The starting design is a nanobody modeled against a protein tyrosine phosphatase from Candidatus Prometheoarchaeum syntrophicum. The effects on binding described here are estimated from computed structures, and none has been tested experimentally.

Target: MGITMNRLKNAMDIGIVCIDNTKLSPVAAVLFRSYALQSNIPKVRDIQFYDAGYKRGGEVANSAKGFLQTQGFGTTYMLESRRIDKQWIKSKDIILTMDKFIKRDIIYDYPLVHQDLKEKVFTLTEIAGIQEKIRDPGENYEEDLDSVFLLIDKCCKKIIKKLEQAN

Starting nanobody: QVQLVETGGGLVQAGGSLRLSCAASGNIYRIFLMGWFRQAPGKQRELVAAILGFYGTGYADSVKGRFTISRDNTKGSVYLQMNSLKPEDTAVYYCAAYVLQHGRKLKTYWGRGTQVTVSS

Co-folded model of the target and the binder:
């Protein structure tokens, strides 16, 4: 049911999945990389984060870039959307999804090793220990994404702390 | 594809100041983060200060309030102003750039390092 301490201790390649990789997972990846690189624990500084979408989108949305810029990040390094596939899933030690529906769909649609997927696919809030739900608009316009981005930021901080504690 | 050139190290008495400079060249548009690390003999390399894009900064607890990282966006230079130096700050200081590759993996580029020695 929950993630094991051994998986947290050994994780080096962490996937992050939202609907189309134009809004939520790009922001999460930037935040994760930032917090991981500032860790005092060398192994945590080496963890790699790979954002992707359940579906292919296009370029990173202006709402995501705008939020990151208000947080002090440049955005010139950001890449256009990437879709998950079997090889991408196999290569990740942990996969973090924005909501339970993406989690369910990955486990159901990629059943190569069904037991193994359940051991490594979790929602972001589940791992962070946060009750609030992340709502992913996908392709739809959404007026108040800043509150969603702030919730993601809270989750990223808590998850990095868990990764530090496991080491 | 990124080259880093450090300047500004040296010998200084406790309580003194130094300013380190790092110039980045090459494929710099993919730089995610730049920062300063230090390594004292027999210890692991540790983060000192980091700058994210244009405005964000991060500092190790041991240097907060004494060190300031800054960036000249027009020249791609990053600076570390080190004030109120202590003997414990003695180390080789390395400039680092973290570059996001097309596969979303970060690759680290390092400068050669510059020695900072703080005498009592």
């Amino acid at each position: 049911m929950g993630i094991t301490m051994n998986r947290l201790k050994n994780a080096m390649d962490i996937g992050i999945v939202c609907i189309d990789n134009t809004k939520l997972s790009p922001v999460a990846a930037v935040l994760f990389r930032s917090y991981a690189l500032q860790s005092n624990i060398p192994k945590v500084r080496d963890i790699q984060f790979y954002d992707a979408g359940y579906k292919r989108g296009g370029e990173v949305a202006n709402s995501a870039k705008g939020f990151l810029q208000t947080q002090g990040f440049g955005t010139t390094y950001m890449l256009e959307s990437r879709r998950i596939d079997k090889q991408w899933i196999k290569s990740k030690d942990i996969i973090l999804t924005m909501d339970k529906f993406i989690k369910r769909d990955i486990i159901y649609d990629y059943p190569l090793v069904h037991q193994d997927l359940k051991e490594k696919v979790f929602t972001l809030t589940e791992i962070a220990g946060i009750q609030e739900k992340i709502r992913d608009p996908g392709e739809n316009y959404e007026e108040d994404l800043d509150s969603v981005f702030l919730l993601i930021d809270k989750c990223c901080k808590k998850i990095i702390k868990k990764l530090e504690q496991a080491n | 594809q990124v080259q880093l050139v450090e300047t500004g190290g040296g010998l200084v008495q406790a309580g003194g100041s130094l300013r380190l400079s790092c110039a980045a060249s090459g494929n710099i548009y993919r730089i995610f983060l730049m920062g300063w690390f230090r390594q004292a003999p027999g210890k692991q390399r540790e983060l000192v200060a980091a700058i994210l894009g244009f405005y964000g900064t991060g500092y190790a607890d041991s240097v907060k309030g004494r060190f300031t990282i800054s960036r000249d966006n027009t020249k791609g230079s990053v600076y570390l102003q080190m004030n109120s130096l202590k003997p414990e700050d003695t180390a080789v200081y390395y400039c680092a750039a973290y570059v996001l590759q097309h596969g979303r993996k970060l690759k680290t580029y390092w400068g050669r390092g510059t020695q900072v020695t703080v005498s009592s």

Numbering is sequential along each chain. The nanobody's CDR1 lies against the target's helix around Arg33 and Leu37 and its loop at Thr76 and Tyr77. CDR2 touches target Phe73, the framework meets target Gln38, and CDR3 reaches the target strand from Gln48 to Asp51. Each round makes substitutions in the parent sequence, the best nanobody so far.

## Round 1: positions 103 and 105

Glycine 103 to aspartate with lysine 105 to arginine is predicted to benefit binding. In CDR3, Lys105 only packs against target Gln48. Arginine keeps that contact, adds a salt bridge to target Asp13, and packs against and hydrogen bonds to target Tyr50. Position 103 grazes that tyrosine either way, so the arginine's branched, charged tip is the likelier contributor. Both substitutions enter the parent.

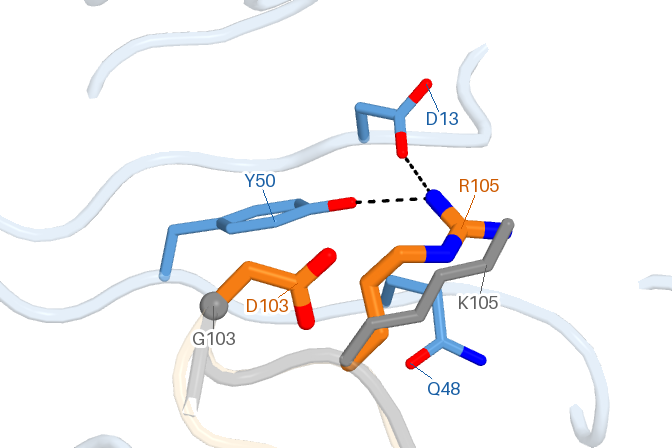
Positions 103 and 105 change to aspartate and arginine near target Asp13, Gln48 and Tyr50, with old side chains gray, new ones orange and target residues blue. The close-ups each come from a single predicted structure, whose polar contacts are dashed; the text follows the consensus of the predictions, so the two can differ.

## Round 2: positions 102 and 104

Introducing histidine 102 to serine and arginine 104 to asparagine compromises predicted affinity. CDR3's Arg104 forms a salt bridge with target Asp51 and hydrogen bonds to target Asn21 and the backbone of Asp51 and Glu80. The short, neutral asparagine loses all of these, which probably matters more than the change at peripheral position 102. The parent stands.

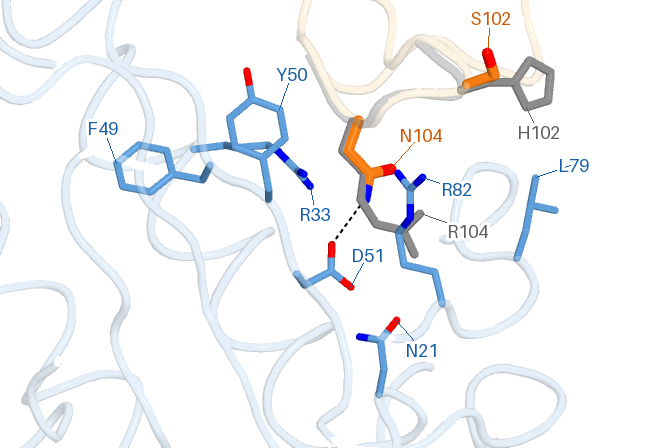
Histidine 102 to serine and arginine 104 to asparagine, with target Asn21, Tyr50, Asp51 and Leu79.

## Round 3: positions 29 and 32

The model suggests that tyrosine 29 to serine with phenylalanine 32 to leucine leaves affinity about where it was. CDR1 position 29 bonds to target Thr76 through its backbone, which serine preserves. Phe32 covers target Val30, Arg33, Ser34, Leu37 and Tyr77, while leucine reaches only Tyr77, so the ring's broad footprint seems dispensable. Neither is adopted here.

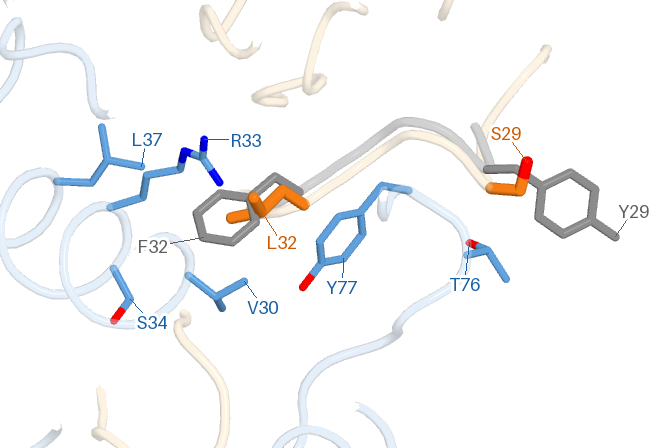
Tyrosine 29 to serine and phenylalanine 32 to leucine, with target Arg33, Leu37, Thr76 and Tyr77.

## Round 4: positions 54 and 102

The variant with phenylalanine 54 to histidine and histidine 102 to leucine is expected to bind about as well as the parent. In CDR2, Phe54 has no stable contact, whereas histidine packs against target Gln71 and makes a backbone hydrogen bond with it, to no evident advantage. Position 102 still only brushes target Leu79. The parent is retained.

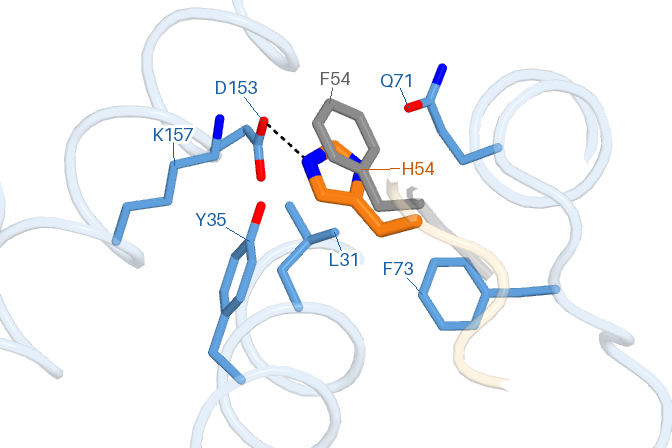
Phenylalanine 54 to histidine, with target Gln71 and Phe73.

## Round 5: positions 30 and 105

For arginine 30 to leucine with arginine 105 to threonine, predicted binding is roughly steady. CDR1's Arg30 gives up its packing and hydrogen bond with target Tyr77. Thr105 still packs against target Gln48 and Tyr50 but loses the polar contacts. These losses leave the result unexplained, and caution against crediting round 1 to the salt bridge alone. Both arginines stay.

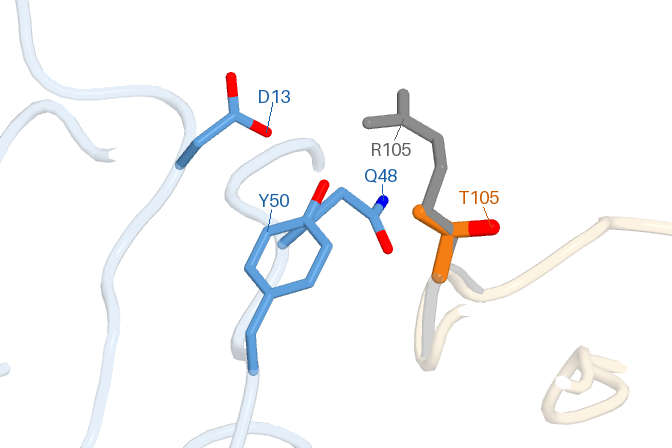
Arginine 105 to threonine, with target Asp13, Gln48 and Tyr50.

## Round 6: positions 32 and 106

Phenylalanine 32 to leucine with leucine 106 to isoleucine improves predicted affinity. Leu32 narrows its packing to target Arg33 and Tyr77. CDR3's Ile106, like the leucine, packs against target Arg33 and Leu37 and bonds through its backbone to target Gln48. The nanobody's Ala50 and Gly58 now engage target Gln38, so the gain may reflect a subtle reseating. Both are carried forward.

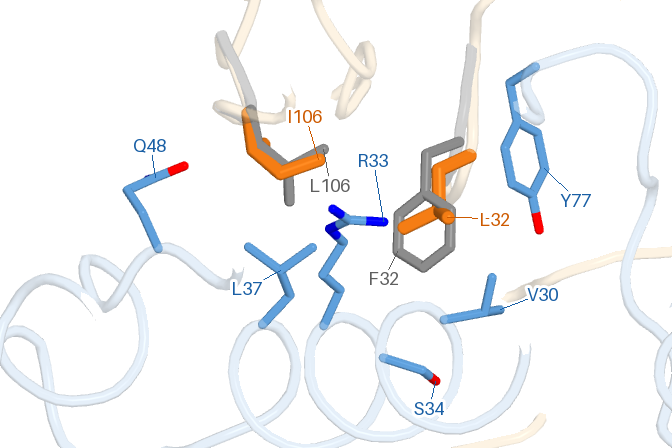
Phenylalanine 32 to leucine and leucine 106 to isoleucine, with target Arg33, Leu37, Gln48 and Tyr77.

## Round 7: positions 29 and 104

Tyrosine 29 to serine with arginine 104 to asparagine is predicted to be very harmful to binding. Asn104 loses the arginine's entire network and merely grazes target Leu79. CDR1 loses its hydrogen bonds to target Thr76 and Tyr77. Since Ser29 was tolerated in round 3, I suspect mainly the missing arginine. The parent is unchanged.

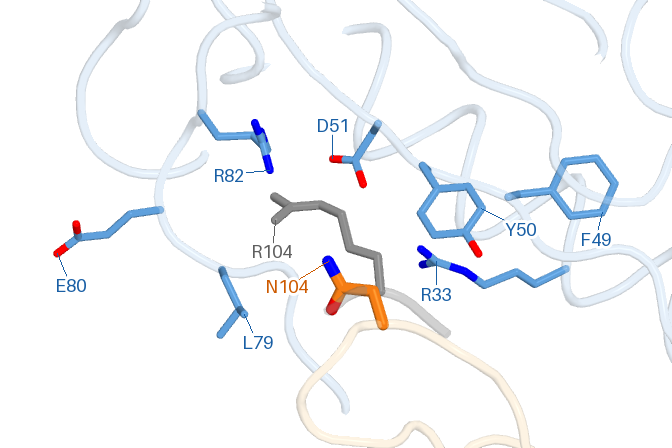
Arginine 104 to asparagine, with target Tyr50, Asp51, Leu79 and Glu80.

## Round 8: positions 29 and 54

Introducing tyrosine 29 to serine and phenylalanine 54 to asparagine improves computed affinity. Ser29 keeps the backbone bond to target Thr76, and position 54 has no stable contact before or after. Shedding two little-used aromatic rings may help, but the contacts offer no explanation. Both join the parent.

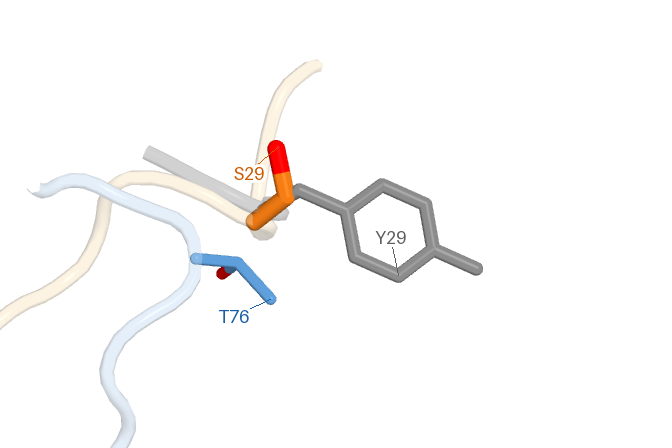
Tyrosine 29 to serine, with target Thr76.

## Round 9: positions 29 and 98

The model suggests that serine 29 to alanine with tyrosine 98 to glutamine leaves affinity far lower. CDR3's Tyr98 packs against target Leu37. Glutamine keeps that contact and adds a hydrogen bond to the backbone of target Arg33, but the nanobody's Leu100 loses its packing on that arginine, and Ala29 loses the bond to target Thr76. The ring may help seat the loops, though either substitution could be responsible. Neither is kept.

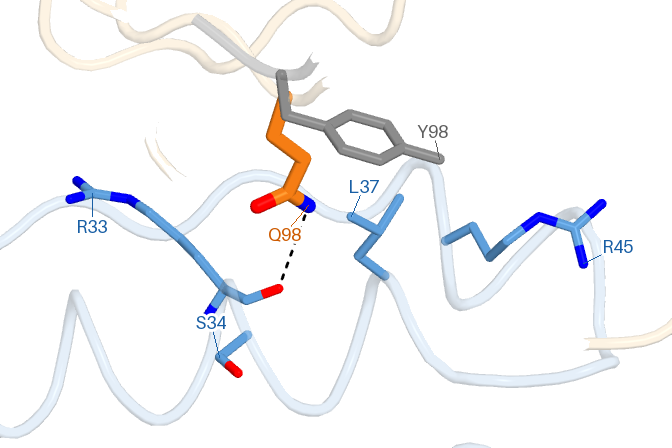
Tyrosine 98 to glutamine, with target Arg33, Ser34 and Leu37.

## Round 10: positions 30 and 103

The variant with arginine 30 to leucine and aspartate 103 to asparagine is expected to bind much worse. Leu30 lets go of target Tyr77, while Asn103 grazes target Tyr50 just as aspartate does. Leu30 was tolerated in round 5, so either the newer parent depends more on Arg30, or Asp103 matters in a way its contacts do not show. The parent stands.

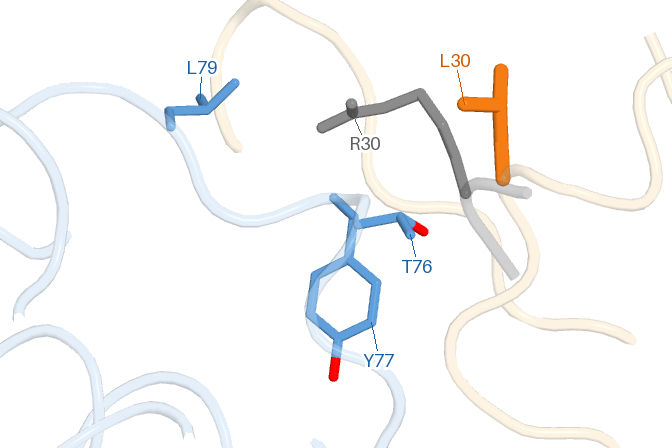
Arginine 30 to leucine, with target Thr76, Tyr77 and Leu79.

## Round 11: positions 30 and 50

For arginine 30 to isoleucine with alanine 50 to tyrosine, predicted binding is far lower. The complex cannot be modeled reliably, so the new contacts are unknown. Isoleucine has no side-chain donor for the backbone of target Tyr77, and a ring may not fit where CDR2's Ala50 meets target Gln38. Both are dropped.

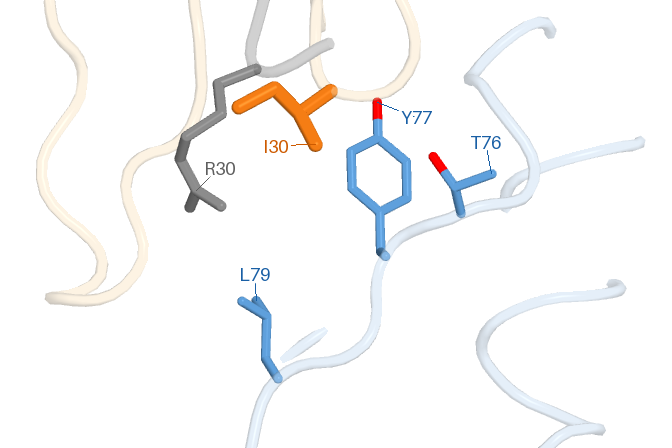
Arginine 30 to isoleucine, with target Thr76, Tyr77 and Leu79.

## Round 12: positions 104 and 105

Arginine 104 to glutamate with arginine 105 to isoleucine greatly weakens predicted affinity. No dependable binding mode emerges. In the parent, these arginines pair with target Asp51 and Asp13. Both salt bridges become impossible, and glutamate would presumably be repelled by target Asp51. The arginines remain.

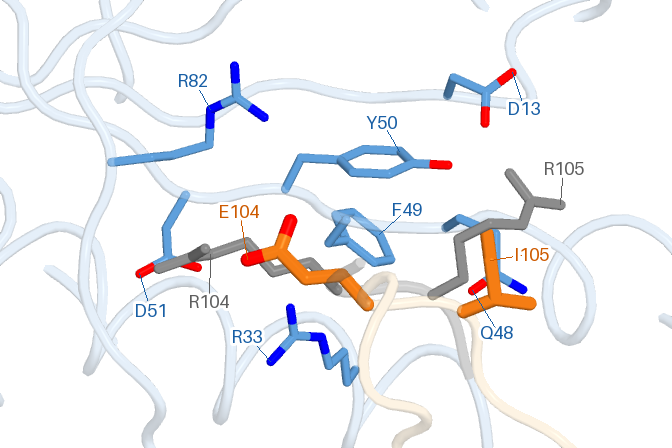
Arginine 104 to glutamate and arginine 105 to isoleucine, with target Asp13, Tyr50 and Asp51.

## Round 13: positions 53 and 104

Glycine 53 to phenylalanine with arginine 104 to threonine is predicted to harm binding severely. The nanobody's placement is again uncertain. Threonine lacks the reach and charge that arginine brings to target Asp51, and a ring could crowd CDR2 where Gly53 skims target Gly72. The parent is retained.

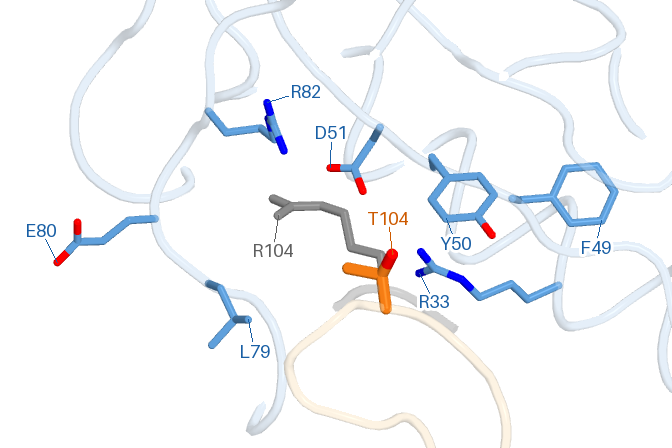
Arginine 104 to threonine, with target Tyr50, Asp51, Leu79 and Glu80.

## Round 14: positions 30 and 103

Introducing arginine 30 to tryptophan and aspartate 103 to isoleucine badly compromises predicted affinity. Without a trustworthy structure, I can only infer that a rigid indole poorly replaces the flexible arginine at target Tyr77, or that losing Asp103 unsettles CDR3. Neither is adopted.

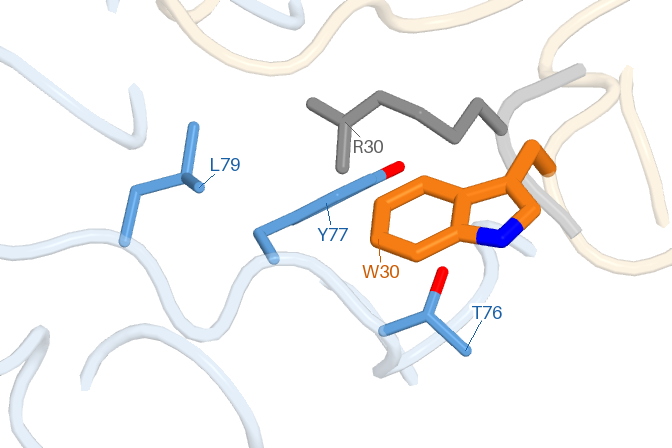
Arginine 30 to tryptophan, with target Thr76, Tyr77 and Leu79.

## Round 15: positions 31 and 104

The model suggests that isoleucine 31 to alanine with arginine 104 to glutamine leaves affinity lower. CDR1 position 31 loses only a glancing contact with target Tyr77. Gln104 still packs against target Tyr50 and hydrogen bonds to target Asp51, but lacks the salt bridge and the bonds to target Asn21 and Glu80. A neutral donor seems only a partial replacement. The parent stays.

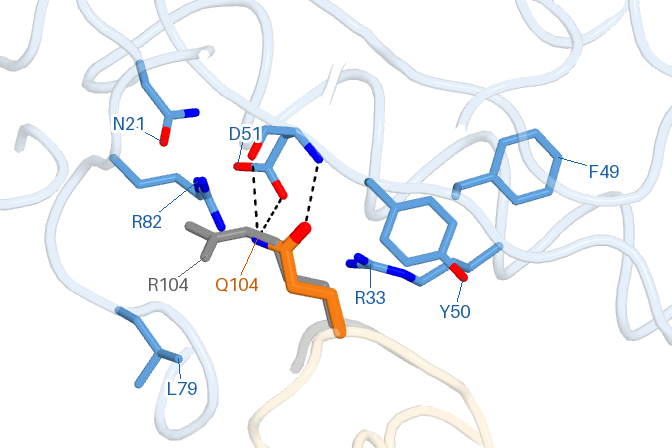
Arginine 104 to glutamine, with target Asn21, Tyr50, Asp51 and Leu79.

## The resulting design

The best design comes from round 8 and carries Ser29, Leu32, Asn54, Asp103, Arg105 and Ile106. Its interface is modeled with confidence, and it is predicted to bind far better than the starting nanobody.

Final nanobody: QVQLVETGGGLVQAGGSLRLSCAASGNISRILLMGWFRQAPGKQRELVAAILGNYGTGYADSVKGRFTISRDNTKGSVYLQMNSLKPEDTAVYYCAAYVLQHDRRIKTYWGRGTQVTVSS

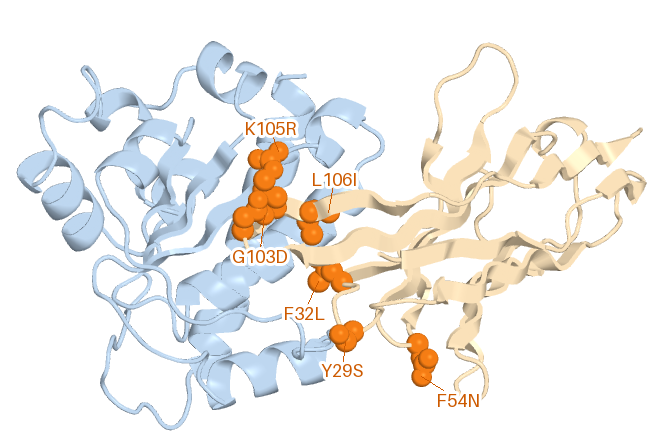
The final complex, with the target pale blue, the nanobody pale orange and side chains that differ from the start as orange spheres.

The predictions favor, above all, a long, positive hydrogen-bond donor at nanobody position 104, facing target Asp51, Asn21 and the Glu80 backbone. Every variant lacking this arginine fares worse, although each carries a second substitution. Arginine also suits position 105, beside target Asp13 and Tyr50, and position 30, at target Tyr77, though one earlier parent tolerates losing both.

Around target Arg33, Leu37 and Tyr77, the models favor hydrophobic packing from the nanobody's Leu32, Tyr98, Leu100 and Ile106. Small polar residues serve at positions 29 and 54, with the backbone at 29 holding target Thr76. On the weaker evidence of paired substitutions, the predictions also argue against replacing Asp103 or Tyr98, and against bulky rings at nanobody positions 30, 50 and 53.